# Reading a minibinder's interface with MobC, edit by edit

The starting design is a 75-residue minibinder whose two helices lie against a largely helical surface of MobC, a plasmid mobilization relaxosome protein from Fusobacterium. Every structure and binding outcome described here is computed rather than measured.

Target sequence: MEKKLKQFTVRLTKEDHLKLILQAEKLNISQAELLRELIRKNLIDDIGELNELLDDLRKVVRNLSNNINQIAKKVNSSILINELEEAKKLHEEITKVWQLLKS

Starting binder sequence: SNGGASSKLKKKIKKVKRVLKAARALQALLEAAAEALEELEEEDEDDAEVLETKNLNLLKALVDAYIDLKKAMLS

This is the structural model for those sequences.
């Protein structure tokens, strides 16, 4: 048998096909390239690492919210009020970034 | 050559690592700030200058951590 590319046909629901299109665009590759990379073990390994890192980031973001709330309950000094407000804005921004990175 | 999807995914992994590192640094500073505020509540302060110096150092550290996290998110 020669090492030529094999062809097969698969039918996707409209929803699954839209997901494939959007994911390929997000990674800036063709749909065929995305399918080939998903089958190759190293892309799956890299996706696994990304998911683990995103879960770690989610936990840190949750802990930041708790820490901000602890400080907010105790702040009676005007010196830290501005920094607390900036930390709250930063938490909102990092939460949005996390949601975008999660896909 | 071969790196379209793999290169973009590795860049995303690298960015998440930078953001995570900066977020953990900010978390540690917020925990230290909470501990410092608890100490103020539990005992009378004998020296107002010591309290102001401690708060100023904490503020400087928080500003630095905030800047580092913004750089990581924007890079």

Binder helix 1 supplies most of the interface. Its L9, I13, V16, V19, L20, L26, L30 and L37 follow a hydrophobic stripe running from target L43 to I71, while its K17, R24 and E38 form salt bridges with target E49, D56 and K74, respectively. Binder helix 2 meets the target between E83 and I94.

Each candidate is made from and compared with the reference, the best design so far. Edits always refer to binder residues.

## V16F

Binder V16, which rests against target L53, L54 and L101, becomes phenylalanine. The predicted effect on binding is detrimental, and valine stays. The variant cannot be placed reliably on the target, so its contacts are unknown. The ring may be too large for the space among these leucines.

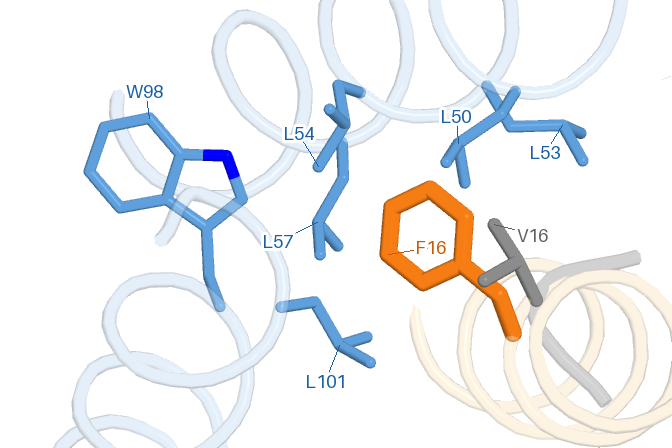
V16F beside target L53, L54 and L101, with the old side chain gray, the new one orange and target residues blue, as in all close-ups. Here and below, any dashes link polar atoms that lie close in one sampled model; the text follows the consensus of the predictions, so the two can differ.

## K12L

Leucine replaces binder K12, which touches target L50 and L101 and hydrogen-bonds to the L101 backbone. In the computational screen, K12L is predicted to weaken binding, and it is dropped. No trustworthy arrangement emerges, though a leucine side chain cannot donate that hydrogen bond, which may matter here.

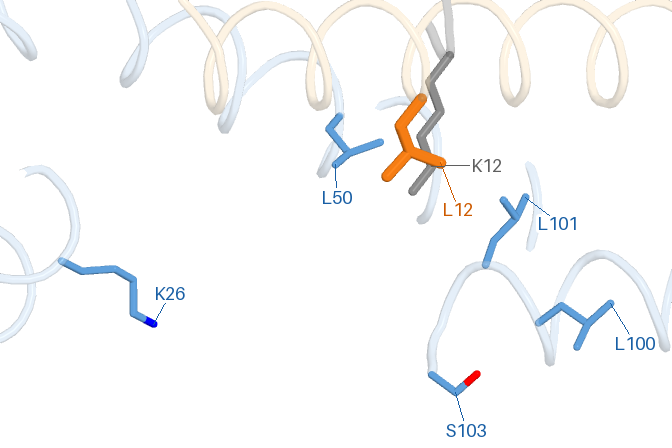
K12L with target L50, L100 and L101.

## I13Y and V19L

Binder I13, lying on target D46, E49 and L50, becomes tyrosine, while binder V19, touching target L57 and I94, becomes leucine. Together the edits weaken predicted binding, so neither is kept. The modelled complex is too uncertain to read. Either larger side chain might crowd the interface, but their effects cannot be separated.

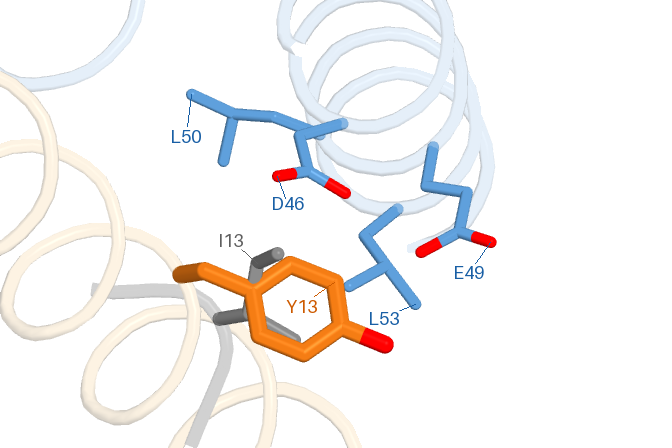
I13Y with target D46, E49, L50 and L53.

## K12E

Binder K12, still contacting target L50 and L101, now becomes glutamate. With this edit the complex is expected to be weaker, and lysine remains. The binder's placement is again uncertain. Glutamate and leucine both lack lysine's positive charge and side-chain hydrogen-bond donor, a plausible common cause.

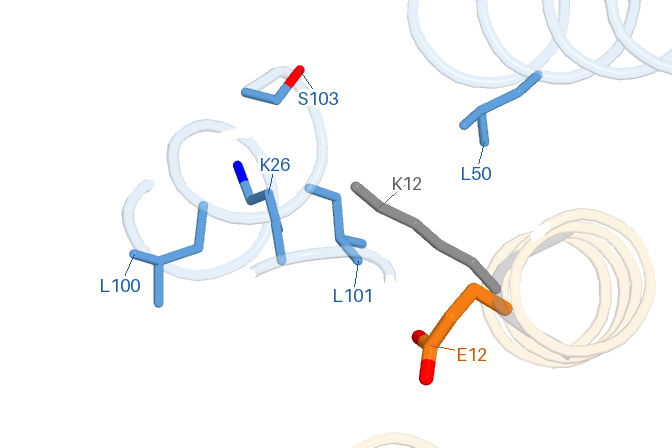
K12E, laid onto the reference's pose, with target K26, L50 and L101.

## Y66I

On binder helix 2, Y66 leans on target L90 and is changed to isoleucine. Introducing Y66I is predicted to raise binding, and this candidate becomes the reference. I66 keeps target L90 and adds E86. A side chain smaller than the aromatic ring probably fits more comfortably against this helix.

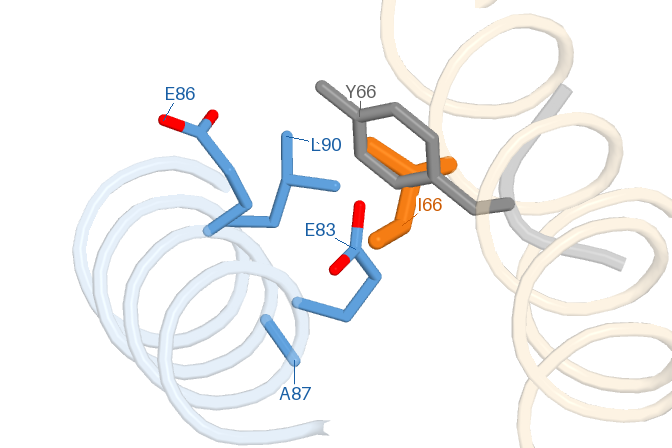
Y66I with target E86, A87 and L90.

## A23I

Isoleucine replaces binder A23, which only grazes target L57, V60, L64 and I94. Modelled with the target, the variant appears to be a far weaker binder and is set aside. It finds no dependable binding position. Alanine's light contacts may reflect a narrow space between helices, with no room for a branched side chain.

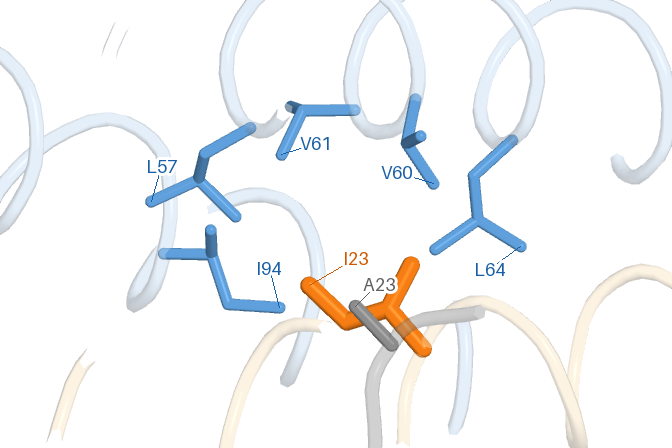
A23I with target L57, V60, L64 and I94.

## E52K

Binder E52, which has no consistent target partner in this reference, becomes lysine. The computed effect on binding is roughly neutral, and glutamate stays. Lysine finds no lasting partner either, which likely explains why reversing the charge matters so little at this stage.

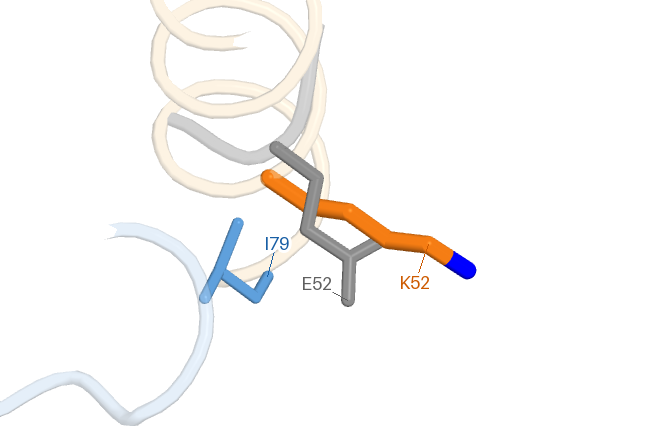
E52K with target I79.

## V19I and A34I

Binder V19 touches target L57 and I94, while binder A34 just brushes target I71 and K74. Both become isoleucine. The pair is predicted to strengthen binding, and both edits enter the reference.

I19 keeps the same partners, whereas I34 rests against target N67, Q70 and I71. Binder E41 also gains a salt bridge with target K74. Fuller packing at position 34 is an appealing explanation, but neither edit is tested alone, so the credit belongs to the pair.

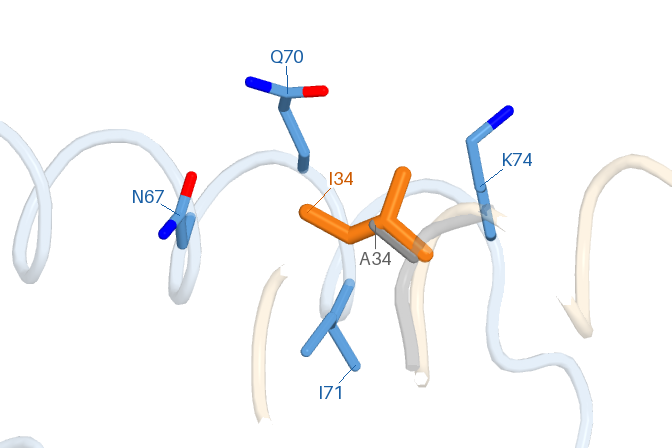
A34I with target N67, Q70, I71 and K74.

## N2M

Methionine replaces N2, which sits at the start of binder helix 1 without a regular target contact. N2M has essentially no effect on predicted binding and is not carried forward. M2 does reach target L43, but a contact at a potentially frayed helix end may be worth little.

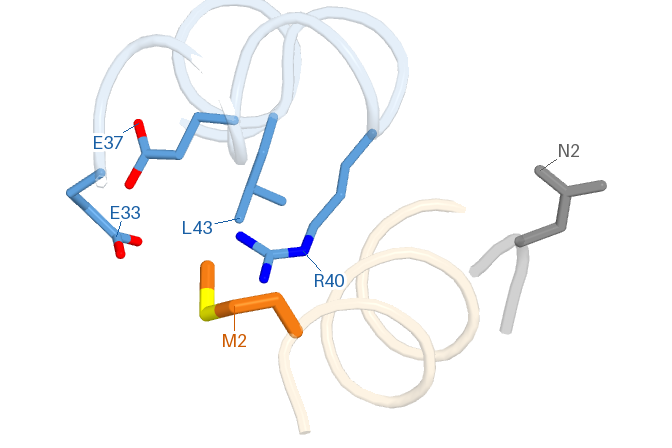
N2M with target R40 and L43, the old binder laid onto the new pose.

## L30Q

Binder L30, lying against target N67 and I71, becomes glutamine. When L30Q is introduced, the modelled complex is far tighter, making this the new reference.

Q30 packs against target L64, N67 and I71 and hydrogen-bonds to N67 and the L64 backbone. Glutamine likely suits this partly polar patch because its carbon chain preserves packing while its amide pairs with polar groups. Contacts also change elsewhere: binder Q27 meets target L64, and binder E52 hydrogen-bonds to target S77 and touches L80. Meanwhile, binder K12, I19 and N55 lose their packing against target L101, I94 and I79, respectively.

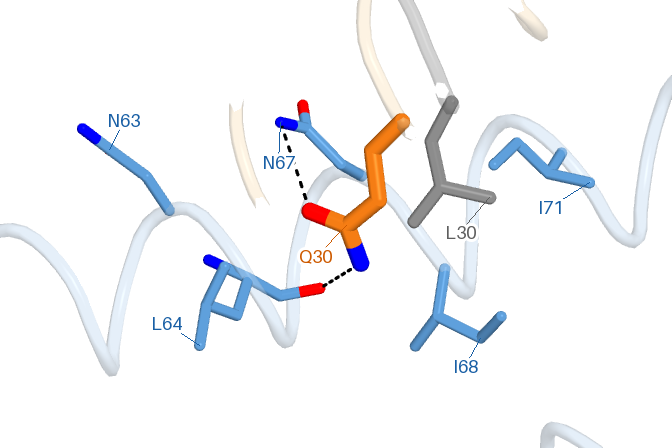
L30Q with target L64, N67 and I71.

## I66Q

Binder I66, now touching target A87, L90 and I94, becomes glutamine. Introducing I66Q is expected to raise binding, and the edit joins the reference. Q66 retains those neighbours and adds a hydrogen bond to the target A87 backbone, although binder K70 loses contact with target I94. Like isoleucine, glutamine avoids tyrosine's bulk, and its amide probably provides the further gain.

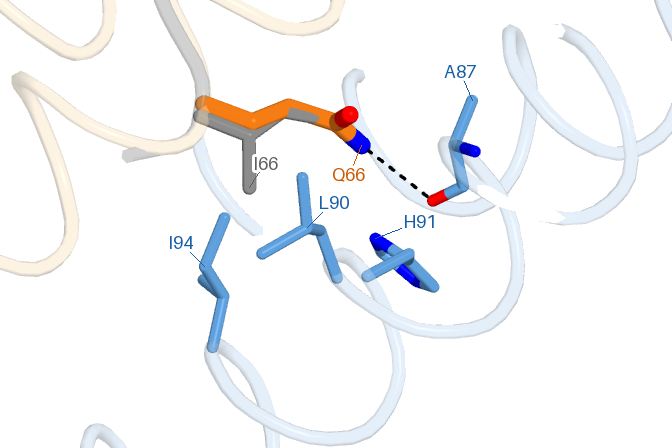
I66Q with target A87, L90, H91 and I94.

## K70T and M73E

Binder K70, salt-bridged to target E93, becomes threonine. Binder M73, nestled among target I94, V97, W98 and L101, becomes glutamate. The modelled variant seems a far weaker binder, and both edits are discarded.

Neither new residue holds a target contact. The binder shifts, and its E52, N55 and K60 lose target I79, L80 and E83, respectively. Removing a salt bridge and offering a charge to a hydrophobic patch could each be costly, but their shares are unknown.

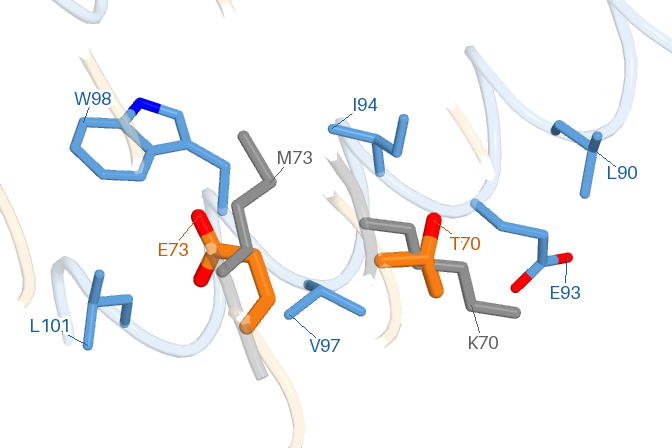
K70T and M73E with target E93, I94, V97, W98 and L101.

## L40F

Phenylalanine replaces binder L40, which makes no sustained contact with the target. The predicted effect is about neutral, and leucine stays. F40 only skims target N76, probably too lightly to contribute.

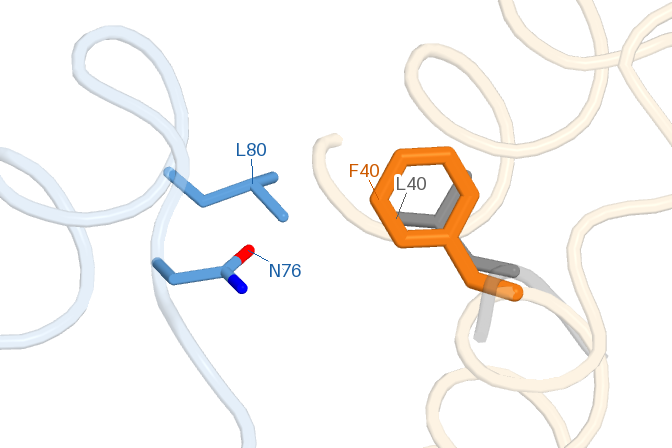
L40F with target N76 and L80.

## R24K and I67T

Binder R24, salt-bridged to target D56, becomes lysine, and binder I67, resting on target L90, becomes threonine. In the screen, the pair is predicted to leave binding about unchanged, so the reference stands.

K24 touches target V60 but lacks the salt bridge, and T67 scarcely reaches target L90. Binder Q27 trades packing against target L64 for a hydrogen bond to N63. The gains may offset the losses, or these contacts may simply be minor.

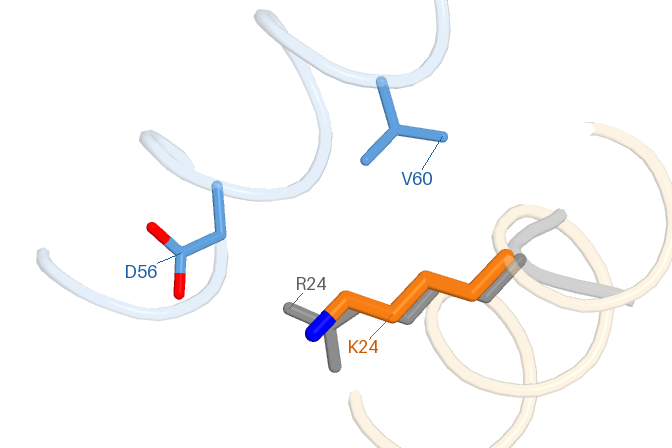
R24K with target D56 and V60.

## E52Y

Binder E52, which now hydrogen-bonds to target S77 and touches I79 and L80, becomes tyrosine. E52Y weakens computed binding and is not kept. Y52 lies against target S77 and I79 but loses the hydrogen bond and the L80 contact, the likely cost. The neutral E52K result is compatible with this, because that earlier reference had no such contacts to lose.

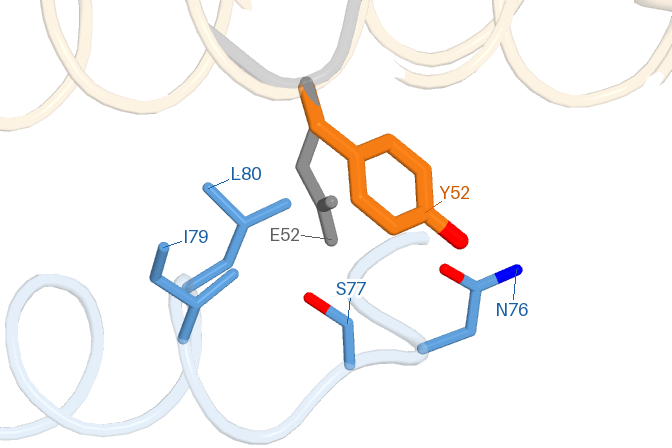
E52Y with target S77, I79 and L80.

## L69F

Binder L69, in contact with target I94, becomes phenylalanine. With L69F in place, the predicted complex is about as tight as before, and leucine is retained. The ring keeps target I94 and also reaches L64. There seems to be room for it, but the added contact brings no clear benefit.

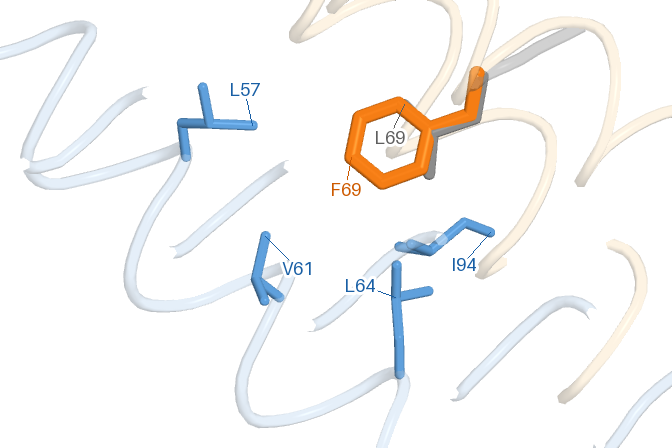
L69F with target L57, V61, L64 and I94.

## A33K

Lysine replaces binder A33, which lightly touches target I71. Introducing A33K is predicted to lower binding sharply, so alanine stays.

K33 presses against target I71. Binder L69 and K70 gain contact with target L90, and binder M73 with target E93. However, binder Q27 loses target L64, and binder E52 loses both target I79 and its hydrogen bond to S77. A long, charged side chain beside a hydrophobic residue may disturb how the helices sit, though these mixed changes do not fully explain so large a drop.

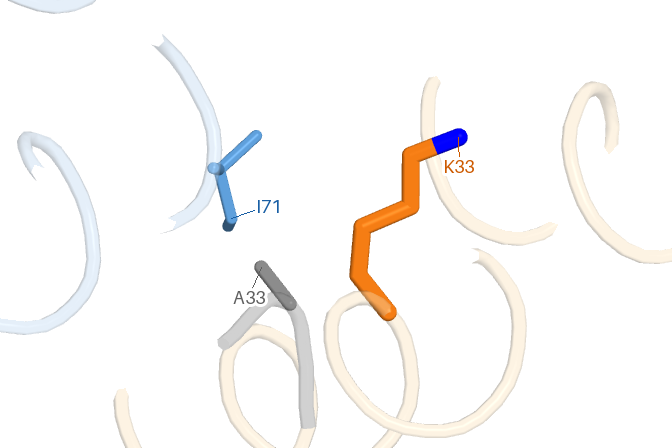
A33K with target I71.

## I67L

Binder I67, resting on target L90, becomes leucine. Modelled in the complex, the variant seems no different as a binder, and the reference is unchanged. L67 also touches target L90, suggesting that the exact branching matters little here.

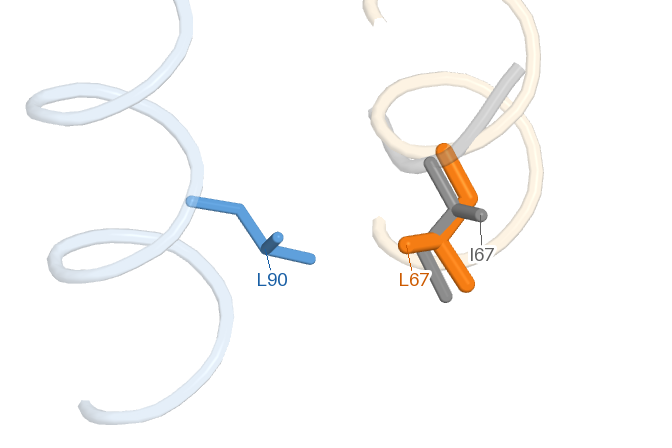
I67L with target L90.

## The best design

The best design of the series differs from the start by V19I, L30Q, A34I and Y66Q, the last reached by way of isoleucine. It is predicted to bind far better than the start, and its interface is modelled with confidence.

Final binder sequence: SNGGASSKLKKKIKKVKRILKAARALQALQEAAIEALEELEEEDEDDAEVLETKNLNLLKALVDAQIDLKKAMLS

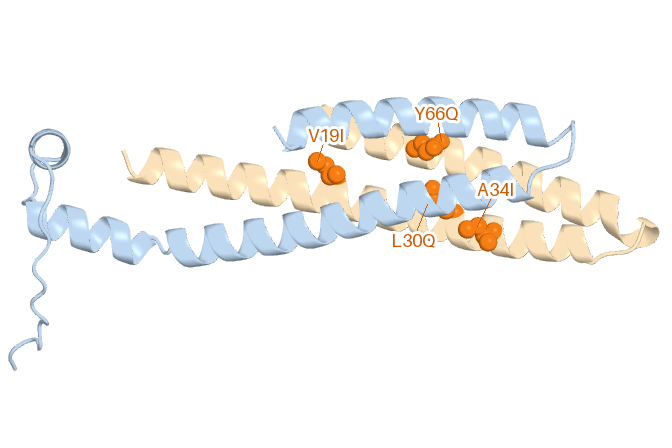
The whole final complex, with the target pale blue, the binder pale orange and the side chains that differ from the start as orange spheres.

## What MobC wants from a binder

The predictions favor aliphatic side chains along binder helix 1, at positions 9, 13, 16, 19, 20, 26, 34 and 37, to follow the target's hydrophobic stripe. Isoleucines at 19 and 34 are supported as a pair. Alongside them, binder K10 and K17 meet target D46 and E49, and binder E38 and E41 meet target K74.

Within this packing, the predictions favor glutamine at binder positions 30 and 66, especially 30, where an amide can hydrogen-bond to the target while the rest of the side chain stays packed. They also favor keeping binder E52 at the target's S77 loop, and keeping binder K70 and M73 together, facing target E93 and the hydrophobic patch around W98.

The models argue most strongly against isoleucine at binder position 23 and lysine at 33, where alanine is preferred, and against combining K70T with M73E. They also disfavor aromatic rings at 16, 52 and 66, the I13Y and V19L pair and, at least in the starting design, leucine or glutamate in place of K12. Binder positions 2, 24, 40, 67 and 69 tolerate the edits tried, with no clear predicted gain.